Reshaping a minibinder against a streptococcal DUF2785 protein

A tryptophan marked one end of the binding site on the target, a DUF2785 domain-containing protein from Streptococcus oralis. From there the site ran along a largely nonpolar helical surface to a loop of polar and ring-bearing residues. The binder was a helical protein of 93 residues.

Target sequence: QYGWVHAFAHGADLLTEVVCHPDFPKNRNHEVFDVLGQLFKRITIRFTNDEDWRLARVLYEPILQGKLDQEQVASWVKTIDFPIEEREDFYKFSNFRSCLLEVYIQLDQRNSLQNDLKEAIQSFQY

Starting binder: SRRRAYRRLIREIVEDVEEASDMRDVLRAYASVGLRVPKEDEDAEEAAEEFLEVMLELAVEILLDADGASTEEELVDRIKEKLAELAEEEEEE

Computed backbone of the complex, before any changes:
């Protein structure tokens, strides 16, 4: 009944493996941002099965492995736009914010969270 | 050539996932094939890079079509169908 939960989990795991692969060119990391942005902007319901936390691993795991720079993520967070005009826009915003909060927690617990990304996530509010 | 190396990688992946029964086996097959490419072979390294781009596209398709899958077995079957499509596209070249 919740096949999409499997798809989000496995797609996120596959994407994480791709980004963390030694042969993946680092100059293509912006494609990860494009995919995640497209995904969070098209989903019109609130995640209820931890999909946002599973998607967060796509960001924090490559950061922890040195494959993704926190400065790039911070820049992306500061530039991505979630205009709030309809009710479902709150769901898109809330899903993305919840994902960012998981990134925050996972990096902070490992004393790895840099100030630029910390401030970008803290500023991502209504 | 790079194109010939790429076709070889796709066929290896198709063969490896044919017996897969869950997504963990599928992901293991994808991740490990790219890592098995000899590093001293430039054609194989370039093919591995293109394979990683295909894996990225596949991950995107899985994520964007998430509401179309209802069970893990159905997701595995859709991935196998996608790989078969890629194998057919390479036959024309």
């Amino acid at each position: 009944q919740y096949g999409w939960v499997h798809a989000f989990a496995h797609g996120a795991d596959l994407l994480t493996e791709v980004v963390c692969h030694p042969d993946f060119p680092k100059n293509r990391n912006h494609e990860v941002f494009d995919v995640l942005g497209q995904l969070f902007k098209r989903i019109t319901i609130r995640f209820t099965n931890d999909e946002d936390w599973r998607l967060a691993r796509v960001l924090y795991e490559p950061i922890l492995q040195g494959k993704l720079d926190q400065e790039q993520v911070a820049s992306w967070v500061k530039t991505i736009d979630f205009p709030i005009e309809e009710r479902e826009d709150f769901y898109k915003f809330s899903n993305f914010r919840s994902c960012l909060l998981e990134v925050y927690i996972q990096l902070d617990q490992r004393n790895s969270l840099q100030n630029d990304l910390k401030e970008a996530i803290q500023s991502f509010q209504y | 050539s790079r194109r010939r190396a790429y076709r070889r990688l796709i066929r290896e992946i198709v063969e490896d996932v044919e017996e897969a029964s869950d997504m963990r086996d599928v992901l293991r097959a994808y991740a490990s094939v790219g890592l098995r490419v000899p590093k001293e072979d430039e054609d194989a390294e370039e093919a591995a890079e293109e394979f990683l781009e295909v894996m990225l596209e596949l991950a995107v398709e899985i994520l964007l079509d998430a509401d179309g899958a209802s069970t893990e077995e159905e997701l595995v079957d859709r991935i196998k169908e996608k790989l078969a499509e890629l194998a057919e596209e390479e036959e024309e070249e």

All structures and binding effects here were computed rather than measured, and they may be mistaken. Each candidate was made from, and compared with, the best design so far, called the parent sequence.

The first candidate, A69F/S70G, changed two binder loop residues. A69 had grazed target G3 and W4, and S70 only G3. The pair was expected to help and became the parent sequence. The new residues made the same faint contacts, while binder A66 gained target A7. Glycine may have let the loop settle differently, but the contacts offered no clear explanation.

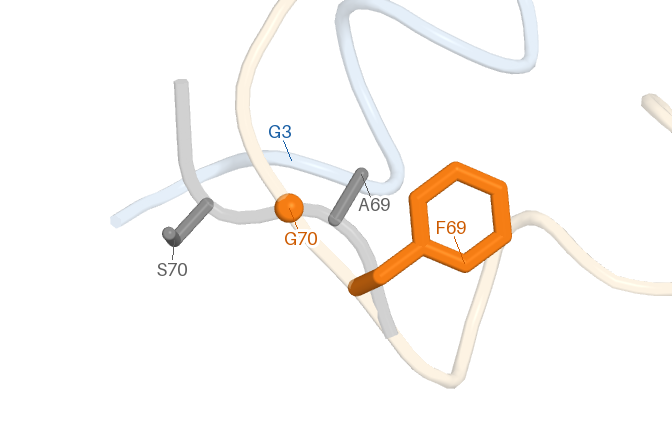
A69F/S70G near target G3, with old side chains in gray, new ones in orange and target residues in blue. Throughout, dashed lines are the polar contacts of just the one model drawn; only those that persist from model to model count as bonds in the text.

In Y30L/T71S, the outgoing tyrosine had rested on target L14, while T71 had no lasting target contact. Predicted affinity was much higher, and both edits were kept. L30 only brushed target L14 and H21, S71 stayed clear, and binder L27 reached target E17. Perhaps the tyrosine had been too bulky for the helices to sit well together.

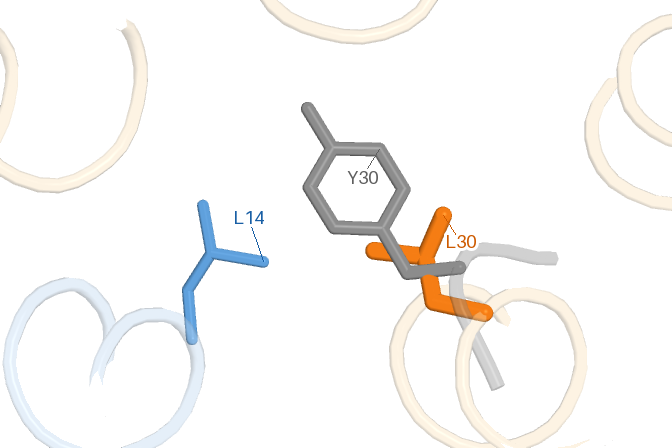
Y30L beside target L14.

L27N/L64Y/L75N replaced three binder leucines. L27 had lain against target D13, L14 and E17, L64 against V35, Q38 and L39 with a backbone hydrogen bond to R42, and L75 against H10. The combination was predicted to be strongly deleterious and was dropped. N27 lost target L14, although Y64 gained a hydrogen bond to the target's V35 backbone and N75 one to H10. Such bonds replace bonds to water, so they may not have repaid the lost nonpolar packing.

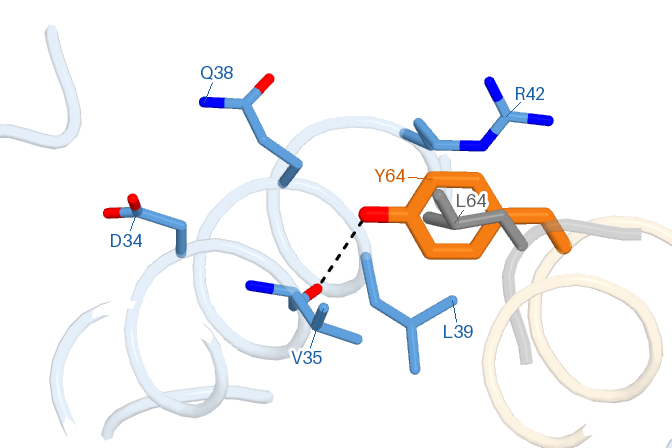
L64Y among target D34, V35, Q38, L39 and R42.

Next came L52F/A66P. Binder L52 had nestled against target H21, D23 and F24, and A66 against A7 and F8. These edits were expected to hurt, so the parent sequence stayed. F52 kept the same partners and P66 added target W4, but binder E53 lost its salt bridge to target R28. The larger ring may have shifted the fit, or proline, which lacks a backbone NH, may have strained the helix.

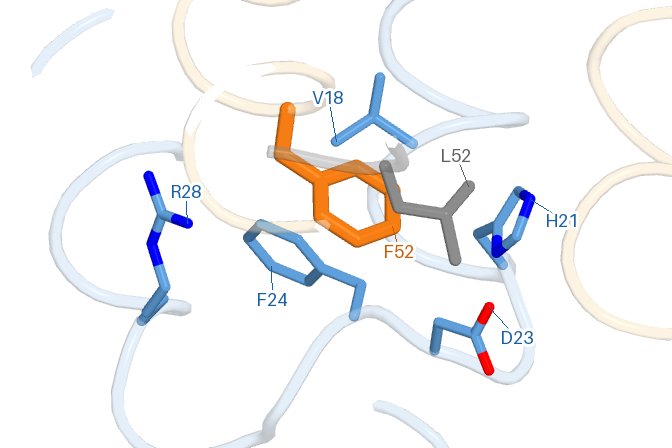
L52F with target V18, H21, D23, F24 and R28.

D22V/L27R/E53K altered three charges. Binder D22 had no stable contact, L27 covered target D13, L14 and E17, and E53 touched target P25 and paired with R28. Predicted affinity fell sharply, and the candidate was discarded. V22 stayed off the target, R27 formed a salt bridge with target E17 but left D13 and L14, and K53 lay against target R28. Lost packing or charge repulsion could have contributed, though neither could be tied to the result.

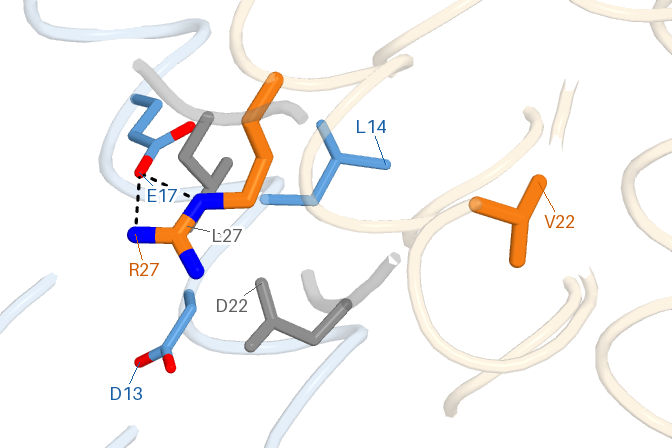
L27R and D22V, shown with target D13, L14 and E17.

In G34H/L63I, the binder glycine had made a backbone hydrogen bond to target H21. L63 had filled a hollow lined by target F8, G11, A12, L15, V35 and L39. The edits were predicted to be neutral and were not adopted. H34 kept the bond and added packing on target H21 and P22, while I63 no longer reached F8 or L39. A gain and a loss may have cancelled.

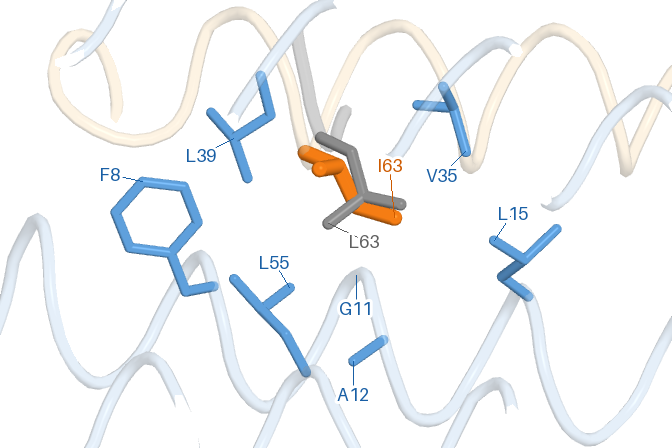
L63I amid target F8, G11, A12, L15, V35, L39 and L55.

D67L/E72D changed a binder aspartate that had skimmed target W4 and a glutamate that had leaned on target H10. The pair was predicted to be very harmful and went no further. L67 did pack on the tryptophan, and D72 traded packing on the histidine for a hydrogen bond. Binder L27, however, lost target D13 and E17. The shorter acid may have covered H10 less well, or the binder may have shifted as a whole.

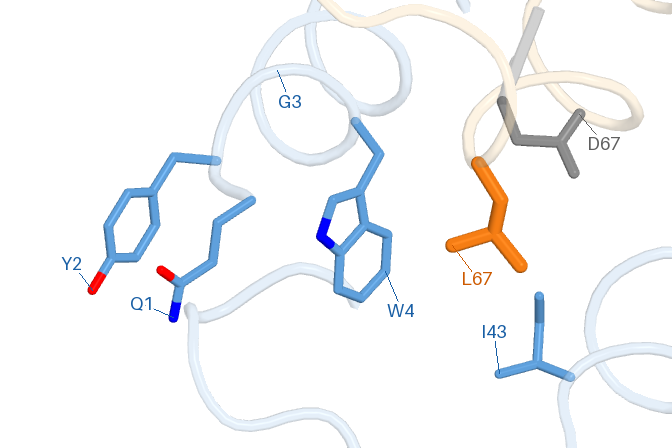
D67L near target Q1, Y2, G3, W4 and I43.

A31G/E49D/L64E followed. Binder A31 had lightly touched target E17 and H21, and E49 target D23 and P25, while L64 still lay along target V35, Q38 and L39. This set was expected to hurt badly and was rejected. G31 and D49 remained marginal, and E64 touched only target R42, without the backbone hydrogen bond. A charge probably suited that partly nonpolar patch poorly, and glycine may have loosened its helix.

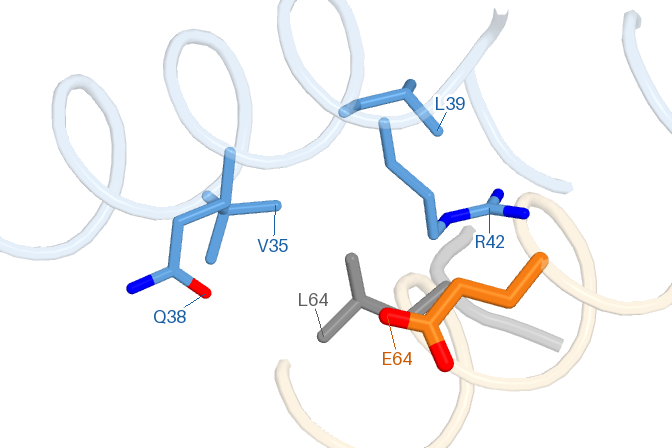
L64E beside target V35, Q38, L39 and R42.

A59P/L64M varied the same leucine, along with a binder alanine that had sat against target L14 and L15. Predicted affinity was lower, leaving the parent sequence unchanged. P59 kept both partners, and M64 touched target L39 and R42 but lost the hydrogen bond. Proline in mid-helix was a plausible cause, particularly as binder L63 also came away from target L15.

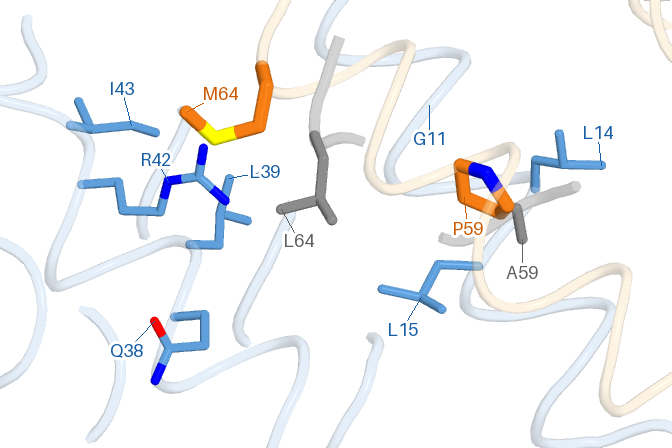
L64M and A59P with target G11, L14, L15, Q38, L39 and R42.

L52F/A59I enlarged two binder residues, the leucine against target H21, D23 and F24 and the alanine against target L14 and L15. The pair was predicted to be highly deleterious and was set aside. Both new side chains added target V18, but binder A48, E53 and L56 lost target D23, P25 and R28, respectively. Extra bulk in a snug region may have pushed neighbors off the surface.

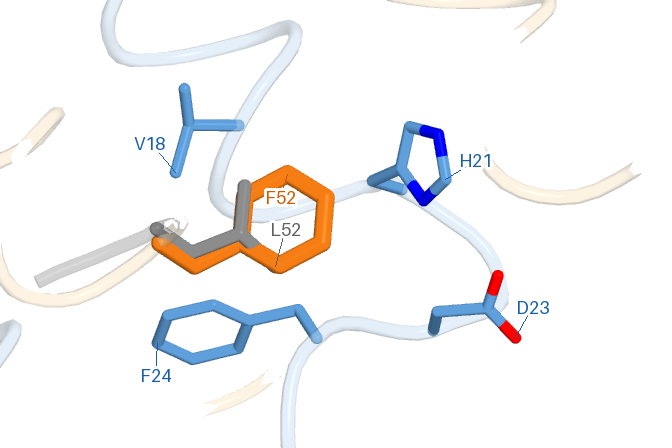
L52F near target V18, H21, D23 and F24, with the old binder laid onto the new pose.

L30Y/E49Y placed tyrosines where binder L30 had brushed target L14 and H21, and where E49 had brushed target D23 and P25. The predicted affinity was far lower, so neither was kept. Y49 packed on target P25 and hydrogen-bonded to R28, but Y30 found no lasting contact. Together with the earlier gain on removing it, this suggested that tyrosine fitted binder position 30 poorly, though it was never changed alone.

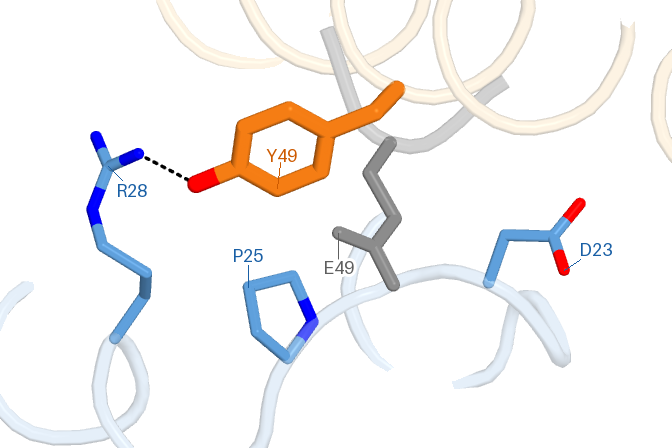
E49Y beside target D23, P25 and R28.

L30V/E53K/L64V changed the binder leucine grazing target L14 and H21, the glutamate paired with target R28, and the leucine along target V35, Q38 and L39. The trio was predicted to be beneficial and became the parent sequence. V30 packed on target L14 and made a backbone hydrogen bond to H21, while V64 touched only target R42. K53 met target E31, despite lying near the like-charged R28. Smaller side chains may have allowed a closer fit. Evidently neither E53's salt bridge nor L64's broad contact was essential.

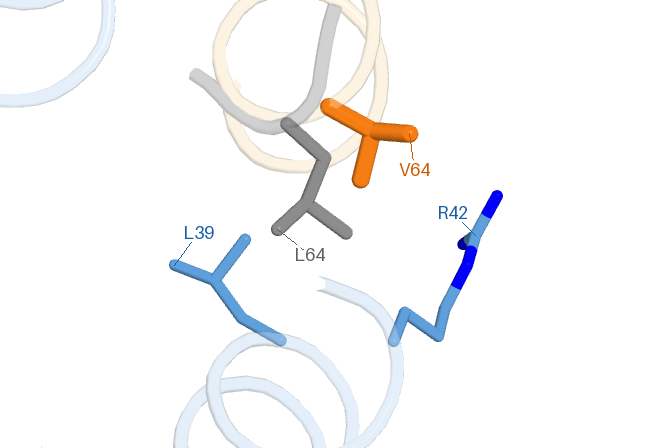
L64V near target L39 and R42, with the old binder laid onto the new pose.

In L52F/I62M/L63Q, binder L52 had contacted target V18, H21, D23 and F24, I62 had covered target G11, and L63 had reached target F8, G11, A12, L39 and L55. The edits were expected to hurt severely and were abandoned. No reliable bound arrangement emerged, so new contacts could not be read. A polar glutamine in the greasy hollow was a likely problem, although F52 had also appeared in earlier losing candidates.

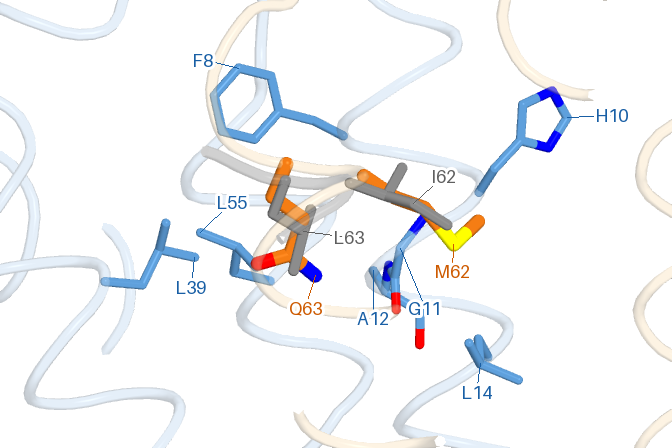
L63Q and I62M with target F8, H10, G11, A12, L14, L39 and L55.

L27R/E49S replaced the binder leucine on target D13 and L14, and a glutamate that now touched target P25 and paired with R28. The changes were predicted to be harmless but brought no gain, and the parent sequence stood. R27 kept both partners this time, its long carbon chain perhaps standing in for leucine. S49 hydrogen-bonded to target R28, and binder E50 took over the salt bridge, which may have cushioned the change.

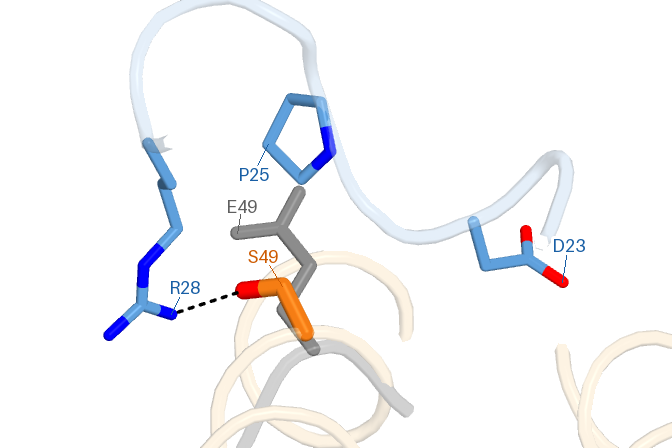
E49S beside target D23, P25 and R28.

V60A/L63F/L75I edited the binder valine on target V35, the leucine in the hollow by target F8, G11 and L39, and the leucine on target H10. This combination was expected to help and was carried forward. A60 kept its partner. F63 touched target F8, G11, L15, V35, L39 and L55, and its backbone hydrogen-bonded to R42, while I75 spread across target H6, A7 and H10. Target G11, having no side chain, probably left room for the ring, and the smaller A60 may have eased the fit.

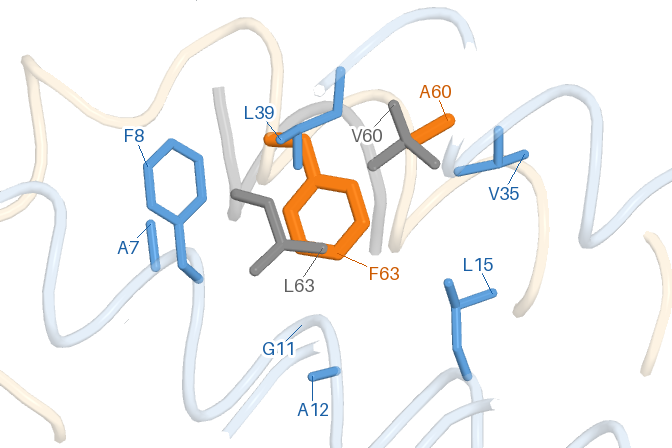
L63F and V60A among target A7, F8, G11, A12, L15, V35 and L39.

E45I/I75H changed a binder glutamate at the fringe of target D23 and the isoleucine on target H6, A7 and H10. Predicted affinity dropped steeply, and the edits were not retained. I45 made no stable contact, and binder E49 lost its salt bridge to target R28. H75 kept its partners and hydrogen-bonded to target H10. As with asparagine earlier, a polar side chain here may have served less well than a nonpolar one.

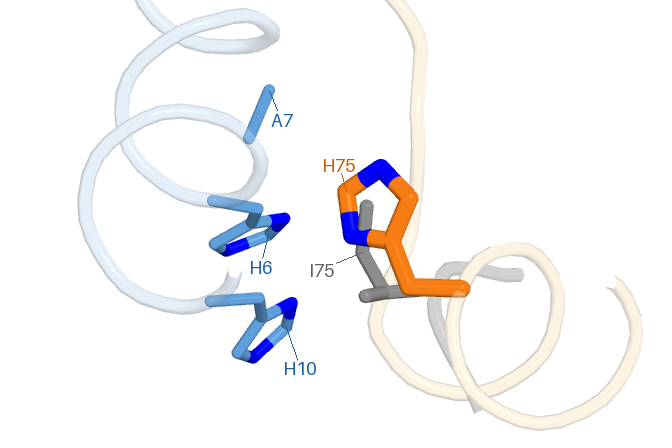
I75H against target H6, A7 and H10.

In L35M/F69A/E72H, binder L35 had skimmed target H21 and P22, F69 had come to rest on target A7, and E72 lay on target H10. The candidate was predicted to be strongly harmful and was not kept. M35 grazed only target H21, H72 stayed on H10, and A69 lost A7, merely brushing G3. Losing either the ring's packing or the acid beside a histidine could have mattered.

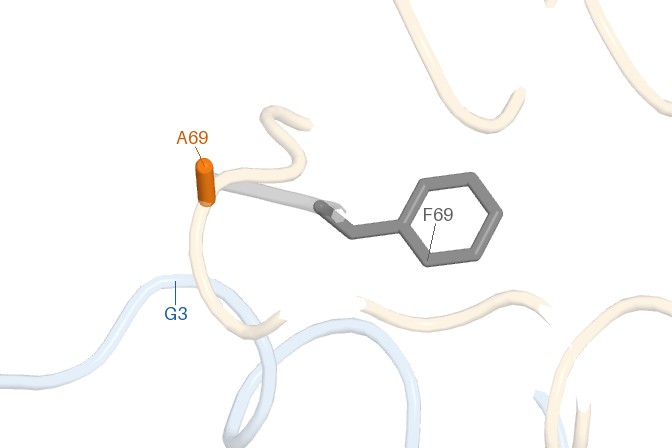
F69A near target G3, with the old binder laid onto the new pose.

The best design overall was the one produced by V60A/L63F/L75I. It differed from the start by Y30V/E53K/V60A/L63F/L64V/A69F/S70G/T71S/L75I, with much higher predicted affinity and a confidently modelled interface.

Final binder: SRRRAYRRLIREIVEDVEEASDMRDVLRAVASVGLRVPKEDEDAEEAAEEFLKVMLELAAEIFVDADGFGSEEEIVDRIKEKLAELAEEEEEE

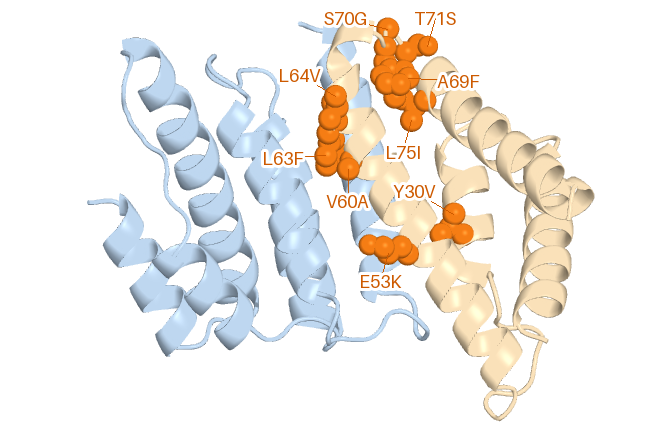
The final complex, with the target in pale blue, the binder in pale orange and side chains that differ from the start as orange spheres.

Because edits always came in groups, the lessons for single positions remained inferences. The predictions favored a nonpolar core along the binder's third helix: phenylalanine at 63 in the hollow around target F8, G11, L15, V35 and L39, alanine at 59 against target L14 and L15, and leucine at 52 by target H21 and F24. Compact residues suited binder positions 30, 60 and 64. Near target A7 and H10, the favored binder residues were phenylalanine at 69, glutamate at 72 and a branched nonpolar side chain at 75. The rim was more permissive, accepting serine or glutamate at binder 49 near target R28 and, in some settings, arginine at 27 or lysine at 53.

The predictions disfavored candidates with proline in the third helix, extra bulk at binder 30, 52 or 59, or polar side chains at 63, 64 or 75. An added hydrogen bond or salt bridge was no assurance of higher predicted affinity, and close nonpolar fit appeared to be the better guide for this target.